Biochemist: The target is human Hikeshi, with this sequence: MFGCLVAGRLVQTAAQQVAEDKFVFDLPDYESINHVVVFMLGTIPFPEGMGGSVYFSYPDSNGMPVWQLLGFVTNGKPSAIFKISGLKSGEGSQHPFGAMNIVRTPSVAQIGISVELLDSMAQQTPVGNAAVSSVDSFTQFTQKMLDNFYNFASSFAVSQAQMTPSPSEMFIPANVVLKWYENFQRRLAQNPLFW

The starting minibinder is: SDRYELIFKAKQAAMWLRMALELARQGNTIAAKEAIEFAIMKLRRIEELATTPEEEEIVEQAIEAAQEALQLLEQGKPDEVEEILQEAIELLEELIQ

Predicted structure:
Amino acid sequence: MFGCLVAGRLVQTAAQQVAEDKFVFDLPDYESINHVVVFMLGTIPFPEGMGGSVYFSYPDSNGMPVWQLLGFVTNGKPSAIFKISGLKSGEGSQHPFGAMNIVRTPSVAQIGISVELLDSMAQQTPVGNAAVSSVDSFTQFTQKMLDNFYNFASSFAVSQAQMTPSPSEMFIPANVVLKWYENFQRRLAQNPLFW
Amino acid sequence: SDRYELIFKAKQAAMWLRMALELARQGNTIAAKEAIEFAIMKLRRIEELATTPEEEEIVEQAIEAAQEALQLLEQGKPDEVEEILQEAIELLEELIQ
């Protein structure tokens, strides 16, 4: 039903079913992992009115499992990327997995998926910054990319006096690039996640 | 309470069986069987929560109907599955009341 992917590793498609509605993936060497992708395989959807709550679990300094709600997967959002690098010392969340970490090594974390009613999921709050990139971090990256594109495209702009007529050449007016840049910045300021 | 949890799980089992019915109607036998298997696992948890003879009988009948539907799909008899799945759903709706 579910898959789990870490960059540079083989995709996991065989979740351990630990209860009728609970699935777990092991993440060995979790301290080296920054992001995890959780996705639906597409073989079977959720029933209408159901979805999946996605948790990250790691052993604390006492060897006790700490569970953190990362977010959700649904039929409408069948894949999600979660940042886990900042969560390895965070506070635990309320969770449905109980004492599922009976046998655990210090370097192994888990991704847990709980199949639940959408109404129950709507009452849950994921831990802060578990979603891919904070708005500020994404905004900064996007601004740097826009500046790079504008500077690059502007380096090819030519004045009308410098143009040589050629039917095979196409030119972009520099004001079109500026209009695009200004419009994109305006849209990003209004909704940093419009992308 | 055990009664509220039983009703909650019965609603989920019925949702799995309704999806199985729709998948069977679409000819997606593999996904229909998987949905019935999820429903059966949920029904076995409901069986553990049942405290009255009436609850125990209803859950047992729902499990038997779901298992029969699974066998019929395995035998290539999808036309006979709809009525049996509808019976199982009705038993769960009775339990939810």
């Amino acid at each position: 039903m579910f898959g789990c992917l870490v960059a540079g590793r083989l995709v996991q498609t065989a979740a351990q079913q630990v209860a009728e509605d609970k699935f777990v993936f092991d993440l060995p060497d979790y301290e080296s992992i920054n992001h995890v992708v959780v996705f639906m395989l597409g073989t079977i959807p959720f029933p209408e009115g159901m979805g999946g709550s996605v948790y990250f679990s790691y052993p604390d300094s006492n060897g006790m499992p700490v569970w953190q709600l990362l977010g959700f997967v649904t039929n409408g959002k069948p894949s999600a990327i979660f940042k886990i690098s900042g969560l390895k010392s965070g506070e635990g969340s309320q969770h449905p997995f109980g004492a599922m970490n009976i046998v655990r090594t210090p370097s192994v974390a888990q991704i847990g998926i709980s199949v639940e009613l959408l109404d129950s999921m709507a009452q849950q709050t994921p831990v802060g910054n578990a979603a891919v990139s904070s708005v500020d971090s994404f905004t900064q990256f996007t601004q740097k990319m826009l500046d790079n594109f504008y500077n690059f495209a502007s380096s090819f702009a030519v004045s009308q006096a410098q143009m040589t007529p050629s039917p095979s050449e196409m030119f972009i007016p520099a004001n079109v690039v500026l209009k695009w840049y200004e419009n994109f910045q305006r849209r990003l300021a209004q909704n940093p996640l419009f992308w | 309470s055990d009664r509220y949890e039983l009703i909650f799980k019965a609603k989920q089992a019925a949702m799995w069986l309704r999806m199985a019915l729709e998948l069977a109607r679409q000819g997606n036998t593999i996904a229909a069987k998987e949905a019935i298997e999820f429903a059966i696992m949920k029904l076995r948890r409901i069986e553990e929560l049942a405290t009255t003879p009436e609850e125990e009988e209803i859950v047992e009948q729902a499990i038997e109907a779901a298992q029969e539907a699974l066998q019929l799909l395995e035998q290539g008899k999808p036309d006979e599955v709809e009525e049996i799945l509808q019976e199982a759903i009705e038993l769960l709706e009775e339990l939810i009341q």

Structural biologist: All the structures and changes in binding here come from prediction, not measurement.

Biochemist: What happens with F8H and Q12F, in the binder's first helix?

Structural biologist: The pair is predicted to diminish binding greatly. Originally, binder Phe8 and Gln12 both rest against target Leu117, and Gln12 also meets target Met50. The mutant cannot be placed reliably, so its contacts offer no explanation, and neither mutation can be blamed alone.

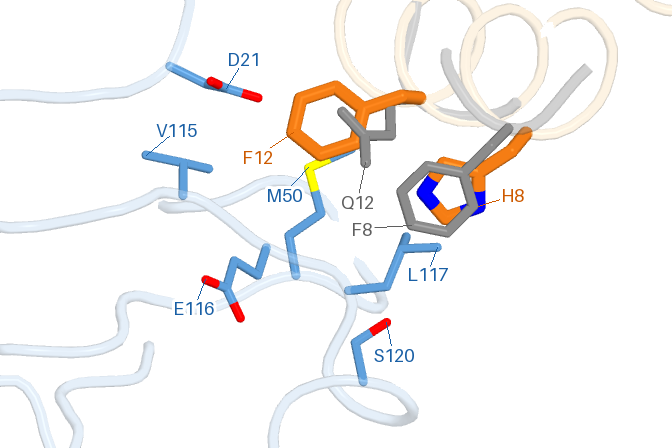
F8H and Q12F, with old side chains gray, new ones orange, and target residues including Met50 and Leu117 blue. Here and below, any dashes link polar atoms that lie close in one sampled model; the text counts only contacts that most of the models share.

Biochemist: And F8W with E34V?

Structural biologist: This mutant is expected to be a much weaker binder than the start. It enlarges the ring that lay against target Leu117 and shortens the second-helix side chain that reached target Ile44. Either could spoil the fit, but no dependable pose emerges.

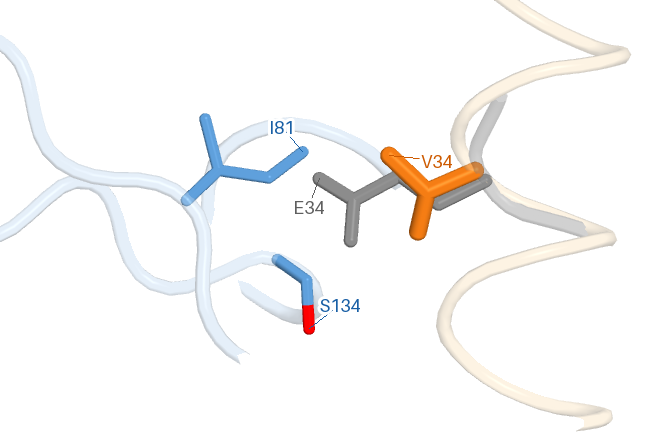
E34V with target Ile81 and Ser134, the old binder overlaid on the new pose.

Biochemist: How about M19I and F38T?

Structural biologist: Together they are predicted to be highly deleterious. Binder Met19 lies along the target loop from Ile44 to Pro47, while binder Phe38 covers target Met1, Phe23 and Ile44. Shorter, beta-branched replacements may fill these nonpolar surfaces poorly, though the mutant's placement is uncertain.

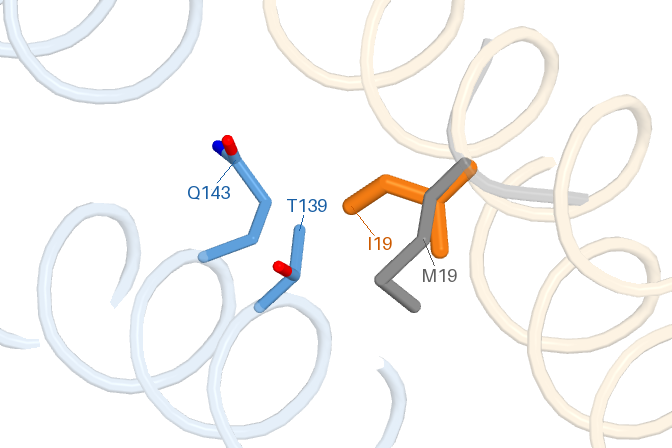
M19I with target Thr139 and Gln143, the old binder overlaid on the new pose.

Biochemist: What do F8Y and I30M do?

Structural biologist: They are predicted to boost binding greatly, and this mutant becomes the working design. Binder Tyr8 keeps phenylalanine's contact with target Leu117 and adds a hydrogen bond to target Ser120. Binder position 30, in the second helix, has no consistent target contact before or after. That points toward the tyrosine, but the two mutations are not separated.

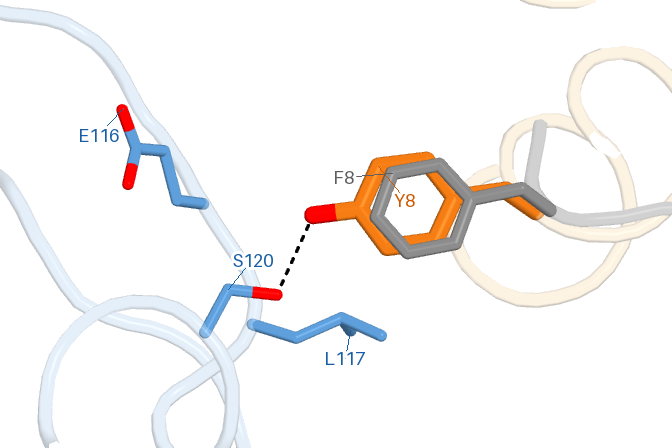
F8Y with target Glu116, Leu117 and Ser120.

Biochemist: On that background, what about Q12N?

Structural biologist: A much weaker binder is expected. Asparagine keeps the amide of binder Gln12 but is one methylene shorter, so reach toward target Met50 and Leu117 may matter. Without a trustworthy pose, that remains an inference.

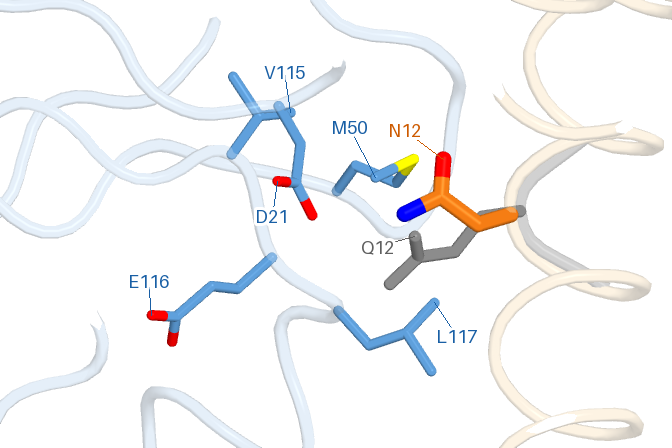
Q12N with target residues including Met50, Val115 and Leu117.

Biochemist: And Q12I combined with M41R?

Structural biologist: That combination is predicted to diminish binding. Binder Ile12 still meets target Met50 and Leu117. In the second helix, Arg41 keeps methionine's contact with target Gln17 but not with Glu20. Binder Met15 gains target Gly49, but binder Tyr8 loses its hydrogen bond to target Ser120, and binder Phe38 leaves target Ile44. Either mutation might cause this rearrangement.

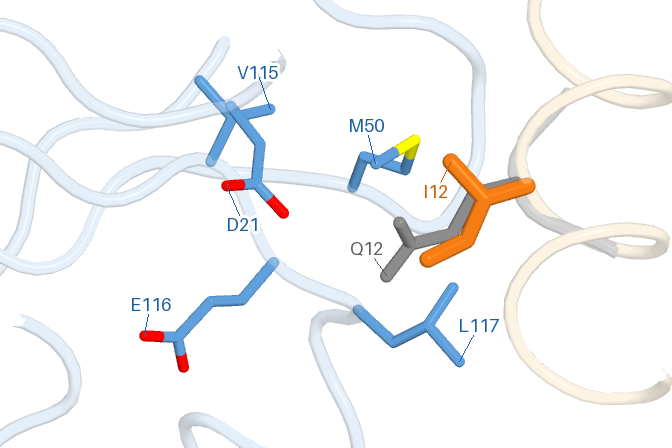
Q12I with target residues including Met50 and Leu117.

Biochemist: What does M15F do?

Structural biologist: It is predicted to be strongly deleterious. Binder Met15, in the first helix, nestles against target Met50 and Leu117. A rigid ring may not fit where the flexible chain does, although the modelled complex is too uncertain to show this.

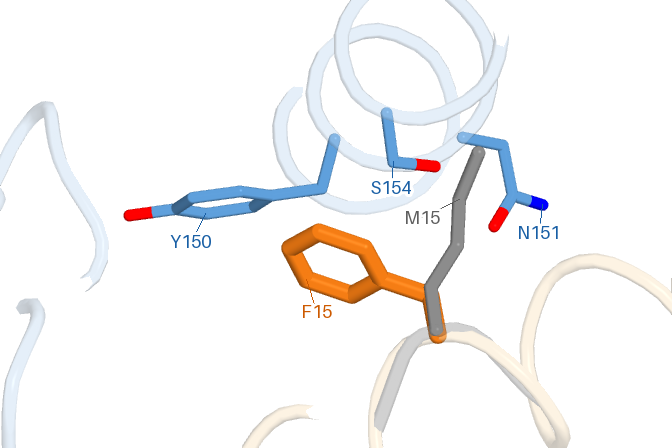
M15F with target Tyr150, Asn151 and Ser154, the old binder overlaid on the new pose.

Biochemist: How do K9H and M19A fare?

Structural biologist: They are predicted to diminish binding sharply. Binder Lys9 forms a salt bridge with target Glu20, which His9 only grazes. Binder Met19 spans target Ile44, Pro45 and Pro47, whereas Ala19 reaches just Pro47. Binder Lys42 gains packing against target Asp21, but other contacts go, including the hydrogen bond to target Ser120. Lost charge pairing and lost nonpolar surface could both contribute.

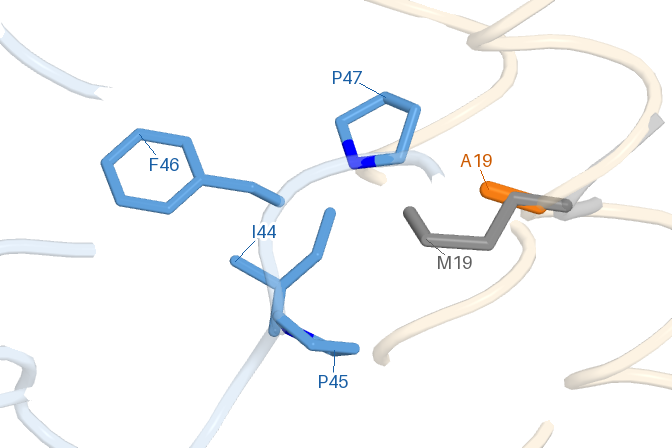
M19A with target Ile44, Pro45, Phe46 and Pro47.

Biochemist: What about Q12P?

Structural biologist: This is expected to be a far weaker binder. Proline retains glutamine's contacts with target Met50 and Leu117, but binder Lys9 loses its salt bridge, and the second helix loses packing against target Gln17 and Glu20. Proline lacks the backbone NH a helix relies on, so it may distort the first helix and shift the interface.

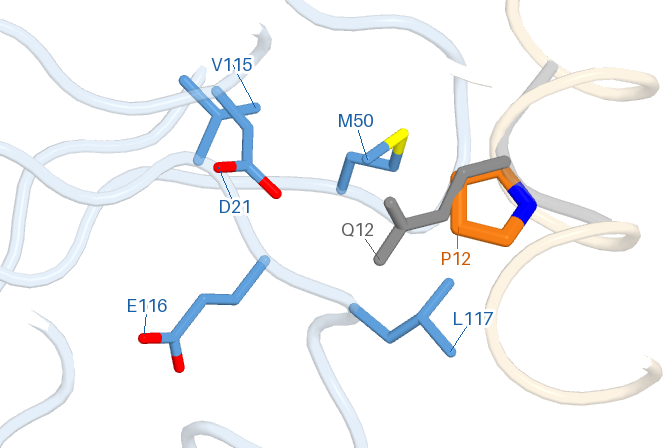
Q12P with target residues including Asp21, Met50 and Leu117.

Biochemist: And M41K with K42L?

Structural biologist: These are predicted to be beneficial, and both join the working design. Binder Lys41 lies against target Gln17 and Glu20, as methionine does, and adds a hydrogen bond to Gln17. Binder Leu42 still touches target Glu20 but gives up lysine's salt bridges to Glu20 and Asp21. Meanwhile, binder Lys9 picks up target Asp21, though it nears the like-charged target Lys22, and binder Tyr8 hydrogen-bonds to the backbone of target Leu117. Relocating the positive charge may suit this acidic loop, but neither mutation earns the credit alone.

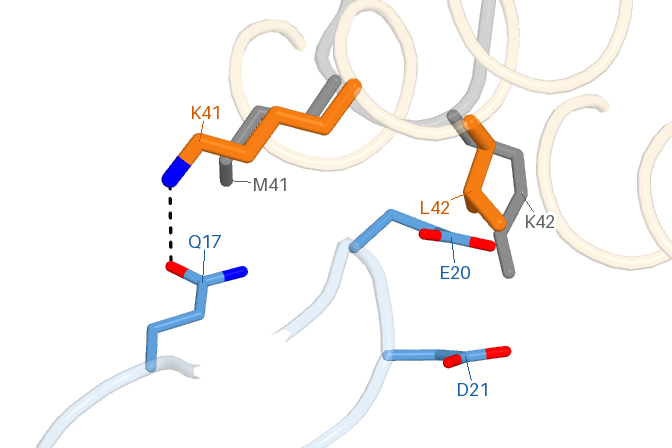
M41K and K42L with target Gln17, Glu20 and Asp21.

Biochemist: What is the effect of W16F?

Structural biologist: It is predicted to diminish binding severely. Binder Trp16, in the first helix, stretches across target Met1, Ile44, Pro47 and Met50. Phenylalanine's smaller ring probably cannot cover that nonpolar patch, though there is no credible pose to confirm it.

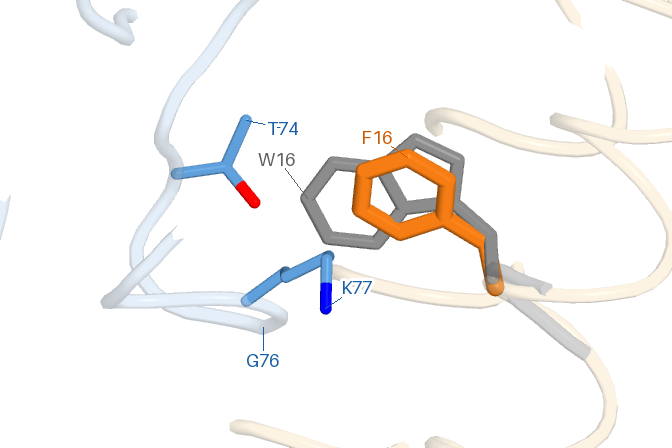
W16F with target Thr74, Gly76 and Lys77, the old binder overlaid on the new pose.

Biochemist: And E34Y?

Structural biologist: The mutant is expected to be a stronger binder and becomes the working design. Binder Glu34 touches target Ile44, while Tyr34 reaches both Ile44 and Met1. An aromatic ring plausibly suits these greasy neighbours better than a carboxylate. Elsewhere, binder Met19 trades target Ile44 for Phe46, binder Phe38 gains target Glu20 and Asp21, and binder Gln12 loses a hydrogen bond to the backbone of target Val115.

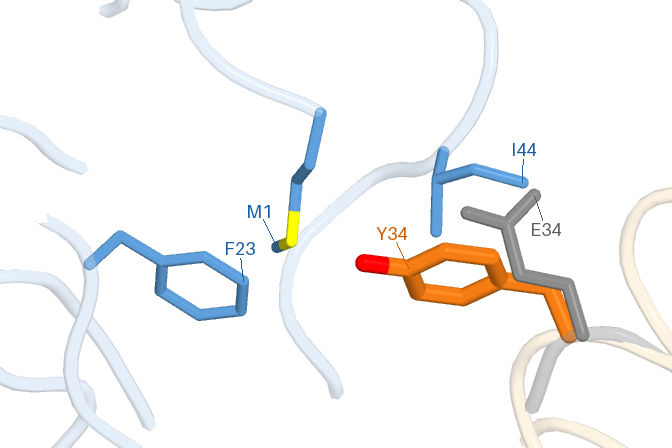
E34Y with target Met1, Phe23 and Ile44.

Biochemist: What happens with R45N?

Structural biologist: That mutation is predicted to be deleterious. Binder Arg45, in the second helix, leans on target Glu20, and Asn45 keeps that contact and even adds a hydrogen bond. However, binder Lys9 loses its salt bridge to target Asp21, and binder Tyr8 slips off target Ser120. Those losses, or the removal of a positive charge beside the acidic loop, may outweigh the new bond.

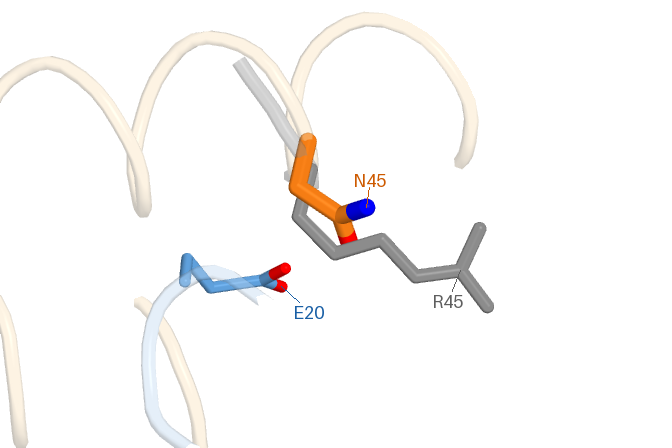
R45N with target Glu20.

Biochemist: How does Y8V fare?

Structural biologist: It is predicted to be roughly neutral, so the working design keeps Tyr8. Tyrosine touches target Leu117 and Ser120 and hydrogen-bonds to the Leu117 backbone, whereas valine only brushes Leu117. Binder Trp16 also loses target Met50. The contacts do not explain why this costs so little, and it cautions against crediting the earlier gain to tyrosine's hydrogen bonding.

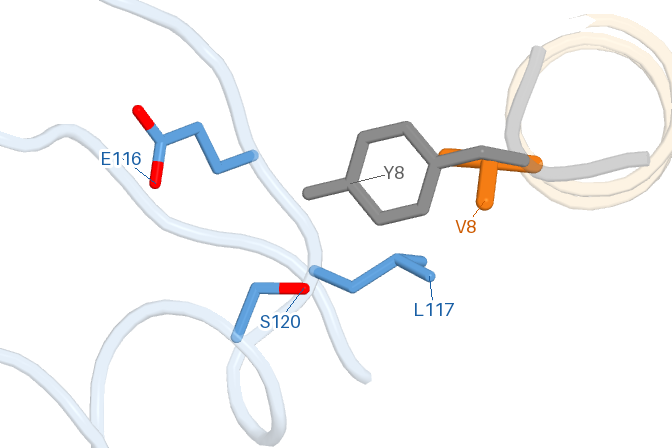
Y8V with target Glu116, Leu117 and Ser120.

Biochemist: Which design comes out best overall?

Structural biologist: The one carrying F8Y, I30M, E34Y, M41K and K42L. It is expected to be a much stronger binder than the start, and its interface is modelled with confidence. Its sequence is: SDRYELIYKAKQAAMWLRMALELARQGNTMAAKYAIEFAIKLLRRIEELATTPEEEEIVEQAIEAAQEALQLLEQGKPDEVEEILQEAIELLEELIQ

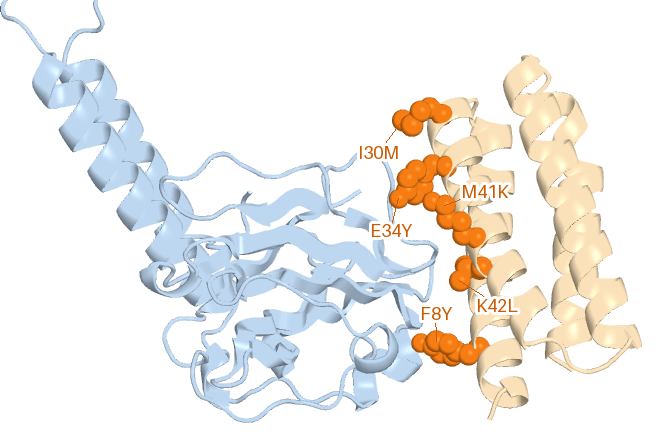
The final complex, with the target pale blue, the binder pale orange, and side chains that differ from the start as orange spheres.

Biochemist: So what does Hikeshi want from a binder?

Structural biologist: The predictions favor two helices that cover a nonpolar patch and flank an acidic loop. On the binder's first helix, that means the reach of Gln12 and flexibility of Met15 against target Met50 and Leu117, with broad Trp16 and long Met19 around target Pro47. On the second, aromatic Tyr34 suits target Met1 and Ile44, and binder Phe38 covers target Phe23 and Val115.

Near target Gln17, Glu20 and Asp21, they favor long, positive side chains at binder positions 9, 41 and 45, with leucine accepted at 42. The evidence for positions 9, 19, 38, 41 and 42 comes only from paired mutations. Binder position 8 accepts either tyrosine or valine in the final background. The changes to avoid are asparagine or proline at 12, phenylalanine at 15 or 16, asparagine at 45 and, more tentatively, shorter side chains at 19 and 38.